User: The target is a DUF4440 domain-containing protein from Cytophagales.

Target sequence: MKRHHFLWGVWGLLFALSTPTWAQTAAQKDQQAIMAQARAFSKAFVAKDTEKIVSFYTKDASIFPNRTKIMQGHEAIRKYWSFNAQVAHLEHKLMPEKIEIVGTTAYDYGYYKGKTQRQGKQASSWQGKYVVVWKKVQGVWKMHLDIWNSVKQ

Starting minibinder: MKSAKELFDEIVEAYKKGEMFLQELDAYIAEILDKLSPEELAAFAEEVREQLRRNEENGGIYSEDTEMFIEGLLQDIEEVARENEEAAQ

Modelled complex:
């Protein structure tokens, strides 16, 4: 198969081939990576996989649950994400509205929803809004600050 | 209709036993507080204050985490009552 027909435009061809294949900005790649982490977090919540959930946080992360002190570090975060065996996790979704990338830091805000079911009860749907500050740690985006509150339906 | 004491017992037991995921419980509390009349909110606030007073008198029946949750519940009740008052002006 002879591909030499494009040699006359080597500079143009290299430029054109290079540009379309990776015209995606570094910020767009980082946004996609953060969205993938958010989806994996939701999957871990449905699986009730506490250790996986904790792994999405930086070692010195802080979370800001309602009606508690600021909970800091993996041990405290693990306590927060400890789940009752009698509660089924049916659904969870993080819905980023905006992700702003600034170097190795990202500012992410949006909405969440979930559905859980206590044994012998009707399923309960719940929703809210969040702000997460992400840090890129050794090439992986992790949650560093995480605050949320419920929103009425 | 549940009494103020019945509401307190239900919410705090749900927290202590982990019967609801905490974000589910947050939404439940918000729904309850939105439906209560001004008189019912005042009665609920007073019940929660009395429960905190009894806890202190009895040497801390609740864990530190549960005490903070109850204090936060009181703050939420009082904020809703204040917001309703402002909206009526």
């Amino acid at each position: 198969m002879k591909r030499h027909h494009f040699l006359w435009g080597v500079w143009g061809l290299l430029f054109a081939l290079s540009t379309p294949t990776w015209a995606q900005t570094a910020a767009q790649k980082d946004q996609q990576a953060i969205m993938a982490q958010a989806r994996a977090f939701s999957k871990a919540f449905v699986a009730k996989d506490t250790e996986k959930i904790v792994s999405f946080y930086t070692k010195d992360a802080s979370i800001f649950p309602n009606r508690t002190k600021i909970m800091q570090g993996h041990e405290a975060i693990r306590k927060y994400w400890s789940f009752n065996a009698q509660v089924a996790h049916l659904e969870h979704k993080l819905m980023p509205e905006k992700i702003e990338i600034v170097g190795t830091t990202a500012y992410d805000y949006g909405y969440y929803k979930g559905k859980t079911q206590r044994q012998g009860k009707q399923a309960s749907s719940w929703q809210g809004k969040y702000v997460v500050v992400w840090k890129k740690v050794q090439g992986v985006w992790k949650m560093h600050l995480d605050i949320w509150n419920s929103v009425k339906q | 209709m549940k009494s103020a004491k019945e509401l307190f017992d239900e919410i705090v037991e749900a927290y202590k036993k982990g019967e609801m995921f905490l974000q589910e419980l947050d939404a439940y509390i918000a729904e309850i507080l939105d439906k209560l009349s001004p008189e019912e909110l005042a009665a609920f606030a007073e019940e929660v204050r009395e429960q905190l007073r009894r806890n202190e008198e009895n040497g801390g029946i609740y864990s530190e985490d549960t005490e903070m949750f109850i204090e936060g519940l009181l703050q939420d009740i009082e904020e809703v009552a204040r917001e309703n008052e402002e909206a009526a002006q």

Reply: Every structure and binding outcome here is computed by a model rather than measured.

User: Is Leu73Phe + Asp76Asn in the binder something I'd regret ordering?

Reply: Probably; predicted binding gets much worse. Asp76, in binder helix 4, trades its salt bridge with target Arg67 for a neutral hydrogen bond, while position 73 only grazes that arginine either way. Lost charge pairing is a plausible cause, though the bulkier Phe may contribute. The starting design remains the parent sequence.

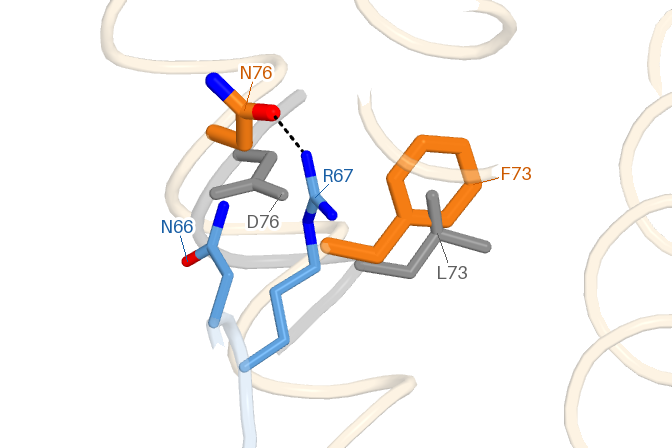
Asp76Asn + Leu73Phe near target Asn66 and Arg67, with old side chains gray, new ones orange and target residues blue. Each close-up shows one of several predicted models, with close polar atoms joined by dashes; the text counts only contacts that most of the models share.

User: If Ala27Met + Asp65His were adopted, would it be worth keeping?

Reply: No, predicted binding declines. Met27, in helix 2, extends alanine's contact with target Trp126 to Ser150 and Gln153, but His65 gives up aspartate's salt bridge to target Lys79. The added contact may not repay that loss, and neither edit is kept.

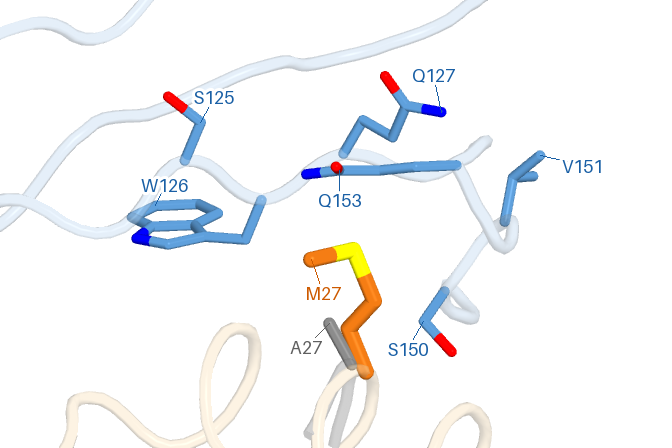
Ala27Met beside target Trp126, Ser150 and Gln153.

User: Does the binder bind better with Lys17Arg + Ala27Asn?

Reply: Yes, better in the model, and both edits enter the parent sequence. Asn27 still rests against target Trp126, and its amide adds hydrogen bonds to the backbone of target Gln127 and Val151. That seems the likelier source of the gain, since position 17, in helix 1, merely brushes target Asn84 before and after.

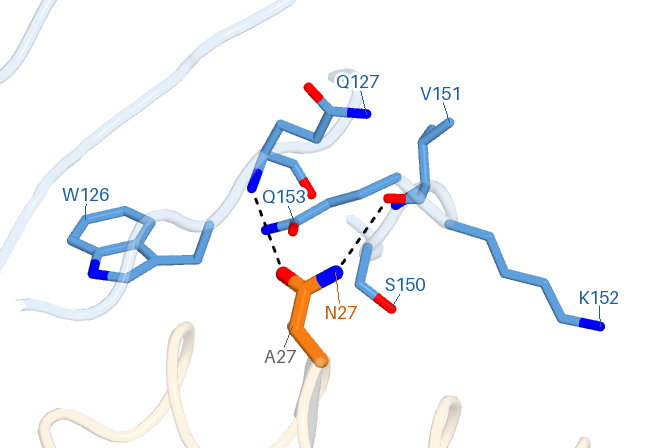
Ala27Asn with target Trp126, Gln127 and Val151.

User: Does Glu19Gln + Glu64Leu push affinity up or down?

Reply: Sharply down, by prediction, so both are dropped. Loop position 19 stays in marginal contact with target Asn84, Val87 and Arg118. In helix 4, Glu64 loses its salt bridge to target Lys69, and leucine finds no steady partner, which may be the greater cost.

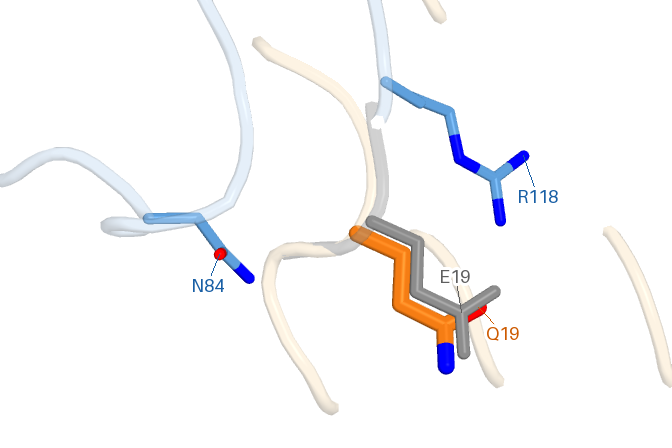
Glu19Gln near target Asn84 and Arg118.

User: Does binding survive Asp9Asn + Met68Tyr intact?

Reply: Yes, and it is predicted to improve, so both are carried forward. Position 9 makes no lasting target contact. Tyr68 keeps methionine's contacts with target Thr68 and Lys69 and also reaches Arg67, which binder Ile29 now touches too. A flat ring plausibly suits the long side chains of this target loop.

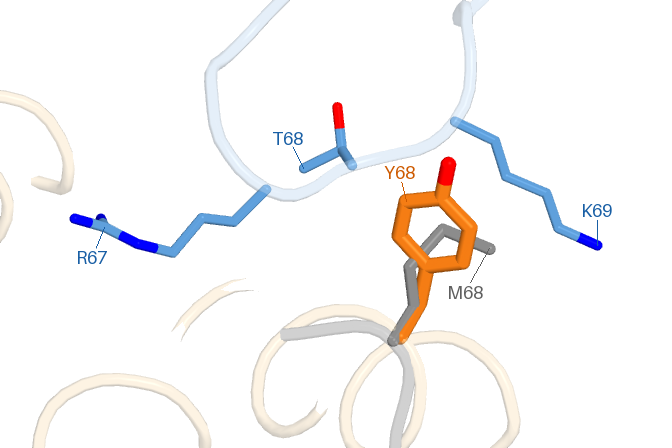
Met68Tyr against target Arg67, Thr68 and Lys69.

User: Would I regret ordering Gln23Glu + Leu73Glu?

Reply: Probably; computed binding is far worse. Glu23, in helix 2, stays among target Tyr112, Trp126 and Trp148 and gains a hydrogen bond to Trp148, while Glu73 forms a salt bridge with target Arg67. However, binder Asn27 loses its bond to target Gln127. Stripping water from a charge among aromatic rings may cost more than the new bonds return. The parent sequence stands.

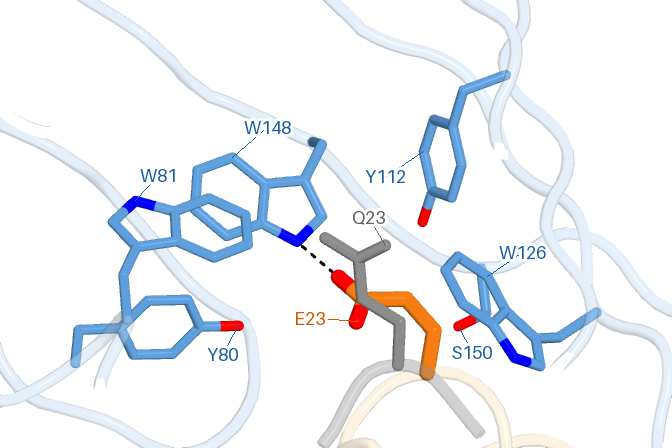
Gln23Glu among target Tyr112, Trp126 and Trp148.

User: Would Leu22Ser + Glu24Val be worth keeping for binding?

Reply: No, predicted binding falls steeply. Ser22 adds hydrogen bonds to target Tyr80 and Trp148, but offers Tyr80 less hydrophobic surface than leucine does. Val24 still touches target Trp126, yet loses glutamate's hydrogen bonds to Thr116 and Ser124 and its salt bridge to Arg118. Either change in helix 2 could be responsible.

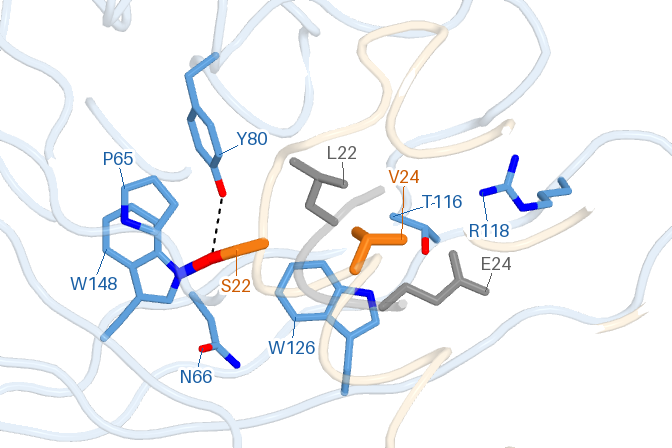
Glu24Val + Leu22Ser with target Tyr80, Thr116, Arg118, Trp126 and Trp148.

User: Is the target bound better with Gln23Leu + Tyr68Met?

Reply: No, worse in the model, so the parent sequence holds. Leu23 meets the same target aromatics as glutamine, while Met68 no longer reaches target Arg67. This fits tyrosine having helped earlier, although leucine may carry its own penalty.

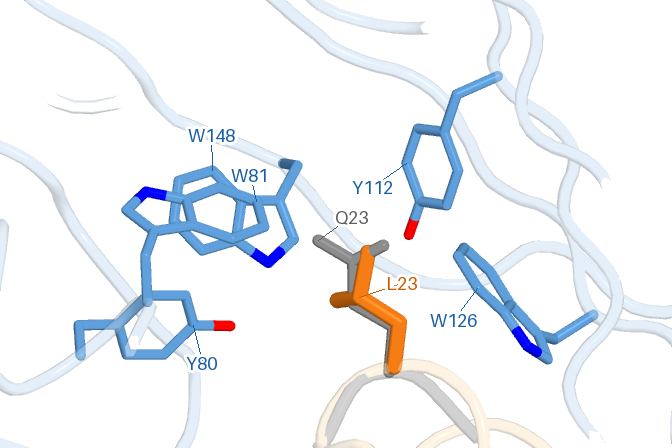
Gln23Leu among target Tyr112, Trp126 and Trp148.

User: I'd welcome your opinion on which way Gln23Glu + Asn27Ala moves affinity.

Reply: Down, by a large predicted margin, and neither stays. Glu23 again bonds to target Trp148, while Ala27 loses asparagine's backbone hydrogen bonds and steady contact with target Trp126. The salt bridge from binder Glu64 to target Lys69 also disappears. Both rounds with Glu23 fare badly, making it suspect, though neither isolates it.

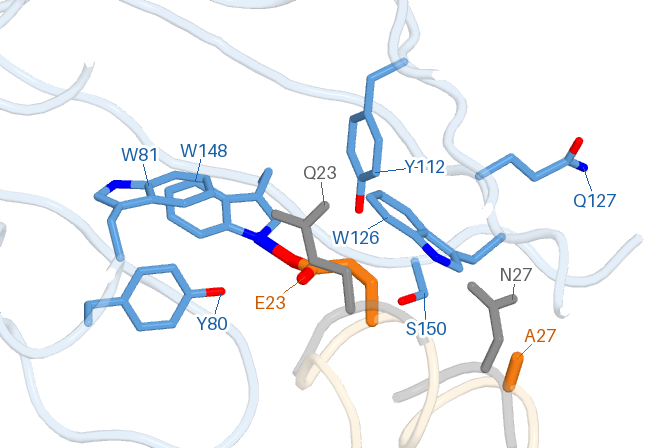
Gln23Glu + Asn27Ala near target Tyr112, Trp126, Gln127 and Trp148.

User: Does binding come through Phe21Met + Tyr68Trp intact?

Reply: No, it is predicted to weaken greatly, so both are discarded. Met21, in the loop before helix 2, touches target Phe45, Trp81, Phe83 and Trp126 as phenylalanine does, but a flexible chain may fill that aromatic pocket less well. Trp68, despite its size, misses target Arg67. Binder Gly18 also loses its backbone hydrogen bond to target Asn84.

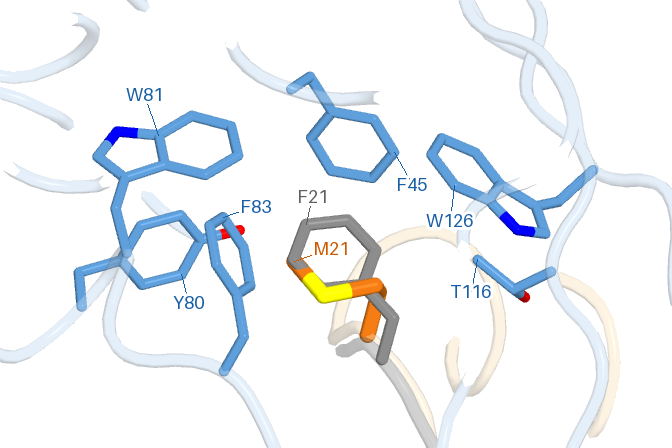
Phe21Met among target Phe45, Trp81, Phe83 and Trp126.

User: Is Arg17Tyr + Glu19Ser an order I'd regret?

Reply: No, it improves predicted binding, and both join the parent sequence. Position 17 hydrogen-bonds to target Asn84 through its backbone either way, and position 19 still only skims target Asn84, Val87 and Arg118. The contacts don't explain this gain.

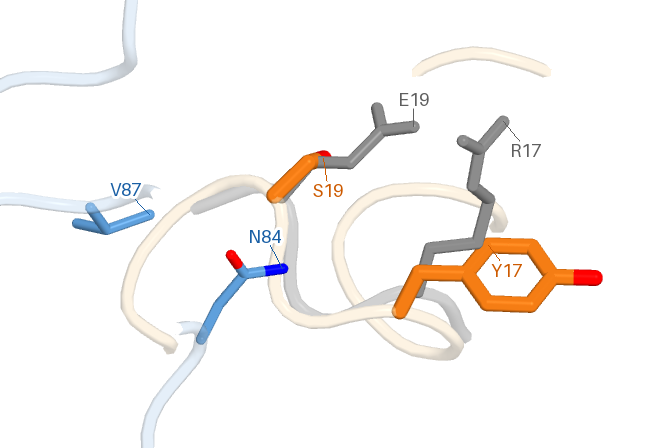
Glu19Ser + Arg17Tyr near target Asn84 and Val87.

User: If Ser19Thr + Gln23Asn + Glu31His were adopted, would it be worth keeping?

Reply: Yes, modelled binding improves, and all are carried forward. The binder shifts on the target. The shorter Asn23 leaves target Tyr112, Trp126 and Trp148 to lie against Tyr80, Trp81 and Phe83, hydrogen-bonding to the backbone of Tyr80 and Ser82. His31, in helix 2, touches target Ser124 and bonds to the backbone of Ser125, where glutamate had no steady partner. Thr19 only grazes target Arg118, and binder Phe21 loses target Phe45 but gains Ser82 and Asn84. The new bonds may anchor this pose, but no single edit can take the credit.

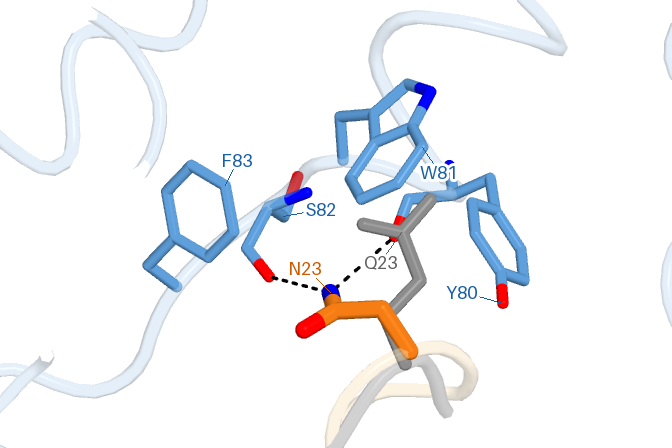
Gln23Asn with target Tyr80, Trp81, Ser82 and Phe83, the old binder laid onto the new pose.

User: Does the binder do better with Met20Glu + Tyr68Arg?

Reply: No, predicted binding is worse, and the parent sequence is unchanged. Loop residue Glu20 turns a faint contact with target Arg118 into a salt bridge. Arg68, however, loses target Arg67 and Thr68 and puts positive charge beside Lys69. Repulsion and lost packing probably outweigh the new pairing.

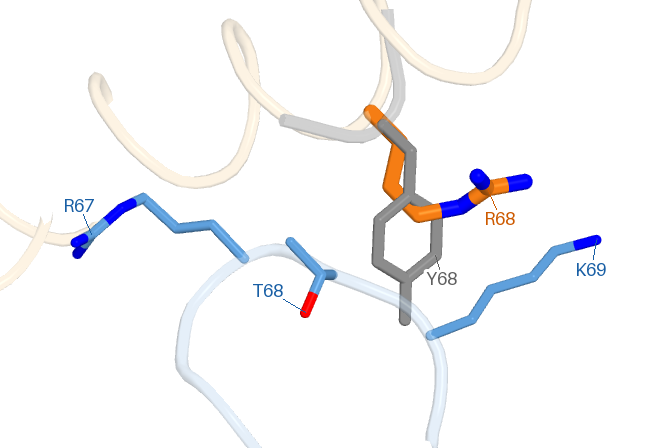
Tyr68Arg beside target Arg67, Thr68 and Lys69.

User: Would Ile29Met + Asp34Pro send affinity up or down?

Reply: Far down, according to the model, so neither is kept. Met29 preserves the contact with target Arg67. Pro34 loses all of aspartate's interactions, including the salt bridge to target Lys152 and hydrogen bonds with Lys152 and Gln153. Proline lacks a backbone NH and may also distort helix 2.

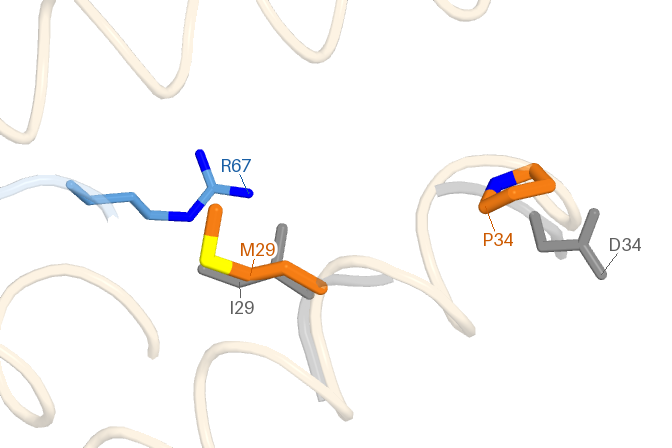
Asp34Pro + Ile29Met with target Arg67, the old binder laid onto the new pose.

User: Does binding survive Tyr15Phe + Glu24Ile intact?

Reply: No, it weakens in the prediction, and both are dropped. Position 15, in helix 1, hardly reaches target Thr68 with either ring. Ile24 exchanges the salt bridge to target Arg118 for contact with Val87. Although binder Glu10 now pairs with that arginine, the decline echoes the Val24 round and suggests that position 24 prefers glutamate.

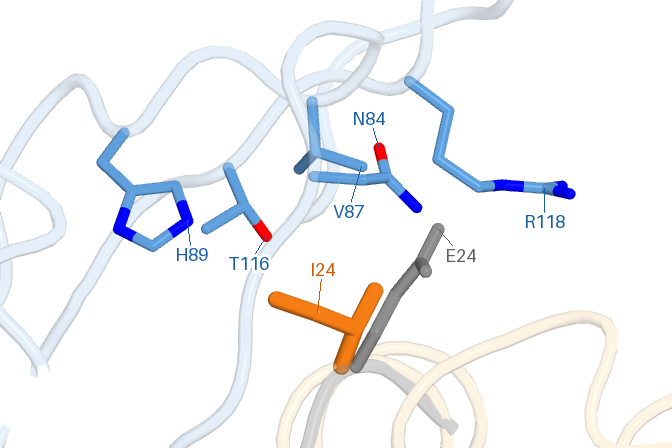
Glu24Ile near target Val87 and Arg118.

User: Which design is best overall?

Reply: The parent sequence from round 12, which is predicted to bind far better than the start, with a confidently modelled interface. It carries Asp9Asn + Lys17Tyr + Glu19Thr + Gln23Asn + Ala27Asn + Glu31His + Met68Tyr.

Its sequence: MKSAKELFNEIVEAYKYGTMFLNELDNYIAHILDKLSPEELAAFAEEVREQLRRNEENGGIYSEDTEYFIEGLLQDIEEVARENEEAAQ

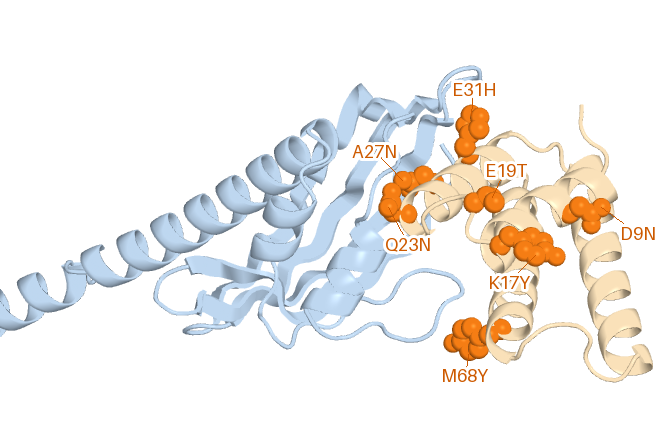
The whole final complex, target pale blue and binder pale orange, with side chains that differ from the start as orange spheres.

User: What does this target want from a binder?

Reply: Edits always come in groups here, so each preference is an inference. The predictions favor acidic binder residues facing the target's positive charges: Asp26 and Asp76 at Arg67, Glu24 at Arg118, and Asp34 at Lys152. They favor binder Phe21 and Leu22 against the target stretch from Tyr80 to Asn84, and binder Tyr68 across target Arg67, Thr68 and Lys69, with binder Ile29 and Phe69 also covering Arg67. Neutral polar side chains suit binder positions 23, 27 and 31, where Asn23 and His31 bond to target backbone and Asn27 rests on target Trp126.

In the binder, the predictions argue against glutamate at 23, hydrophobic replacements at 24, proline at 34, and arginine or tryptophan at 68, and against shedding the acids at 64, 65 and 76 or the hydrophobic bulk at 21 and 22. A new salt bridge or hydrogen bond does not guarantee better predicted binding, especially when an existing contact is given up.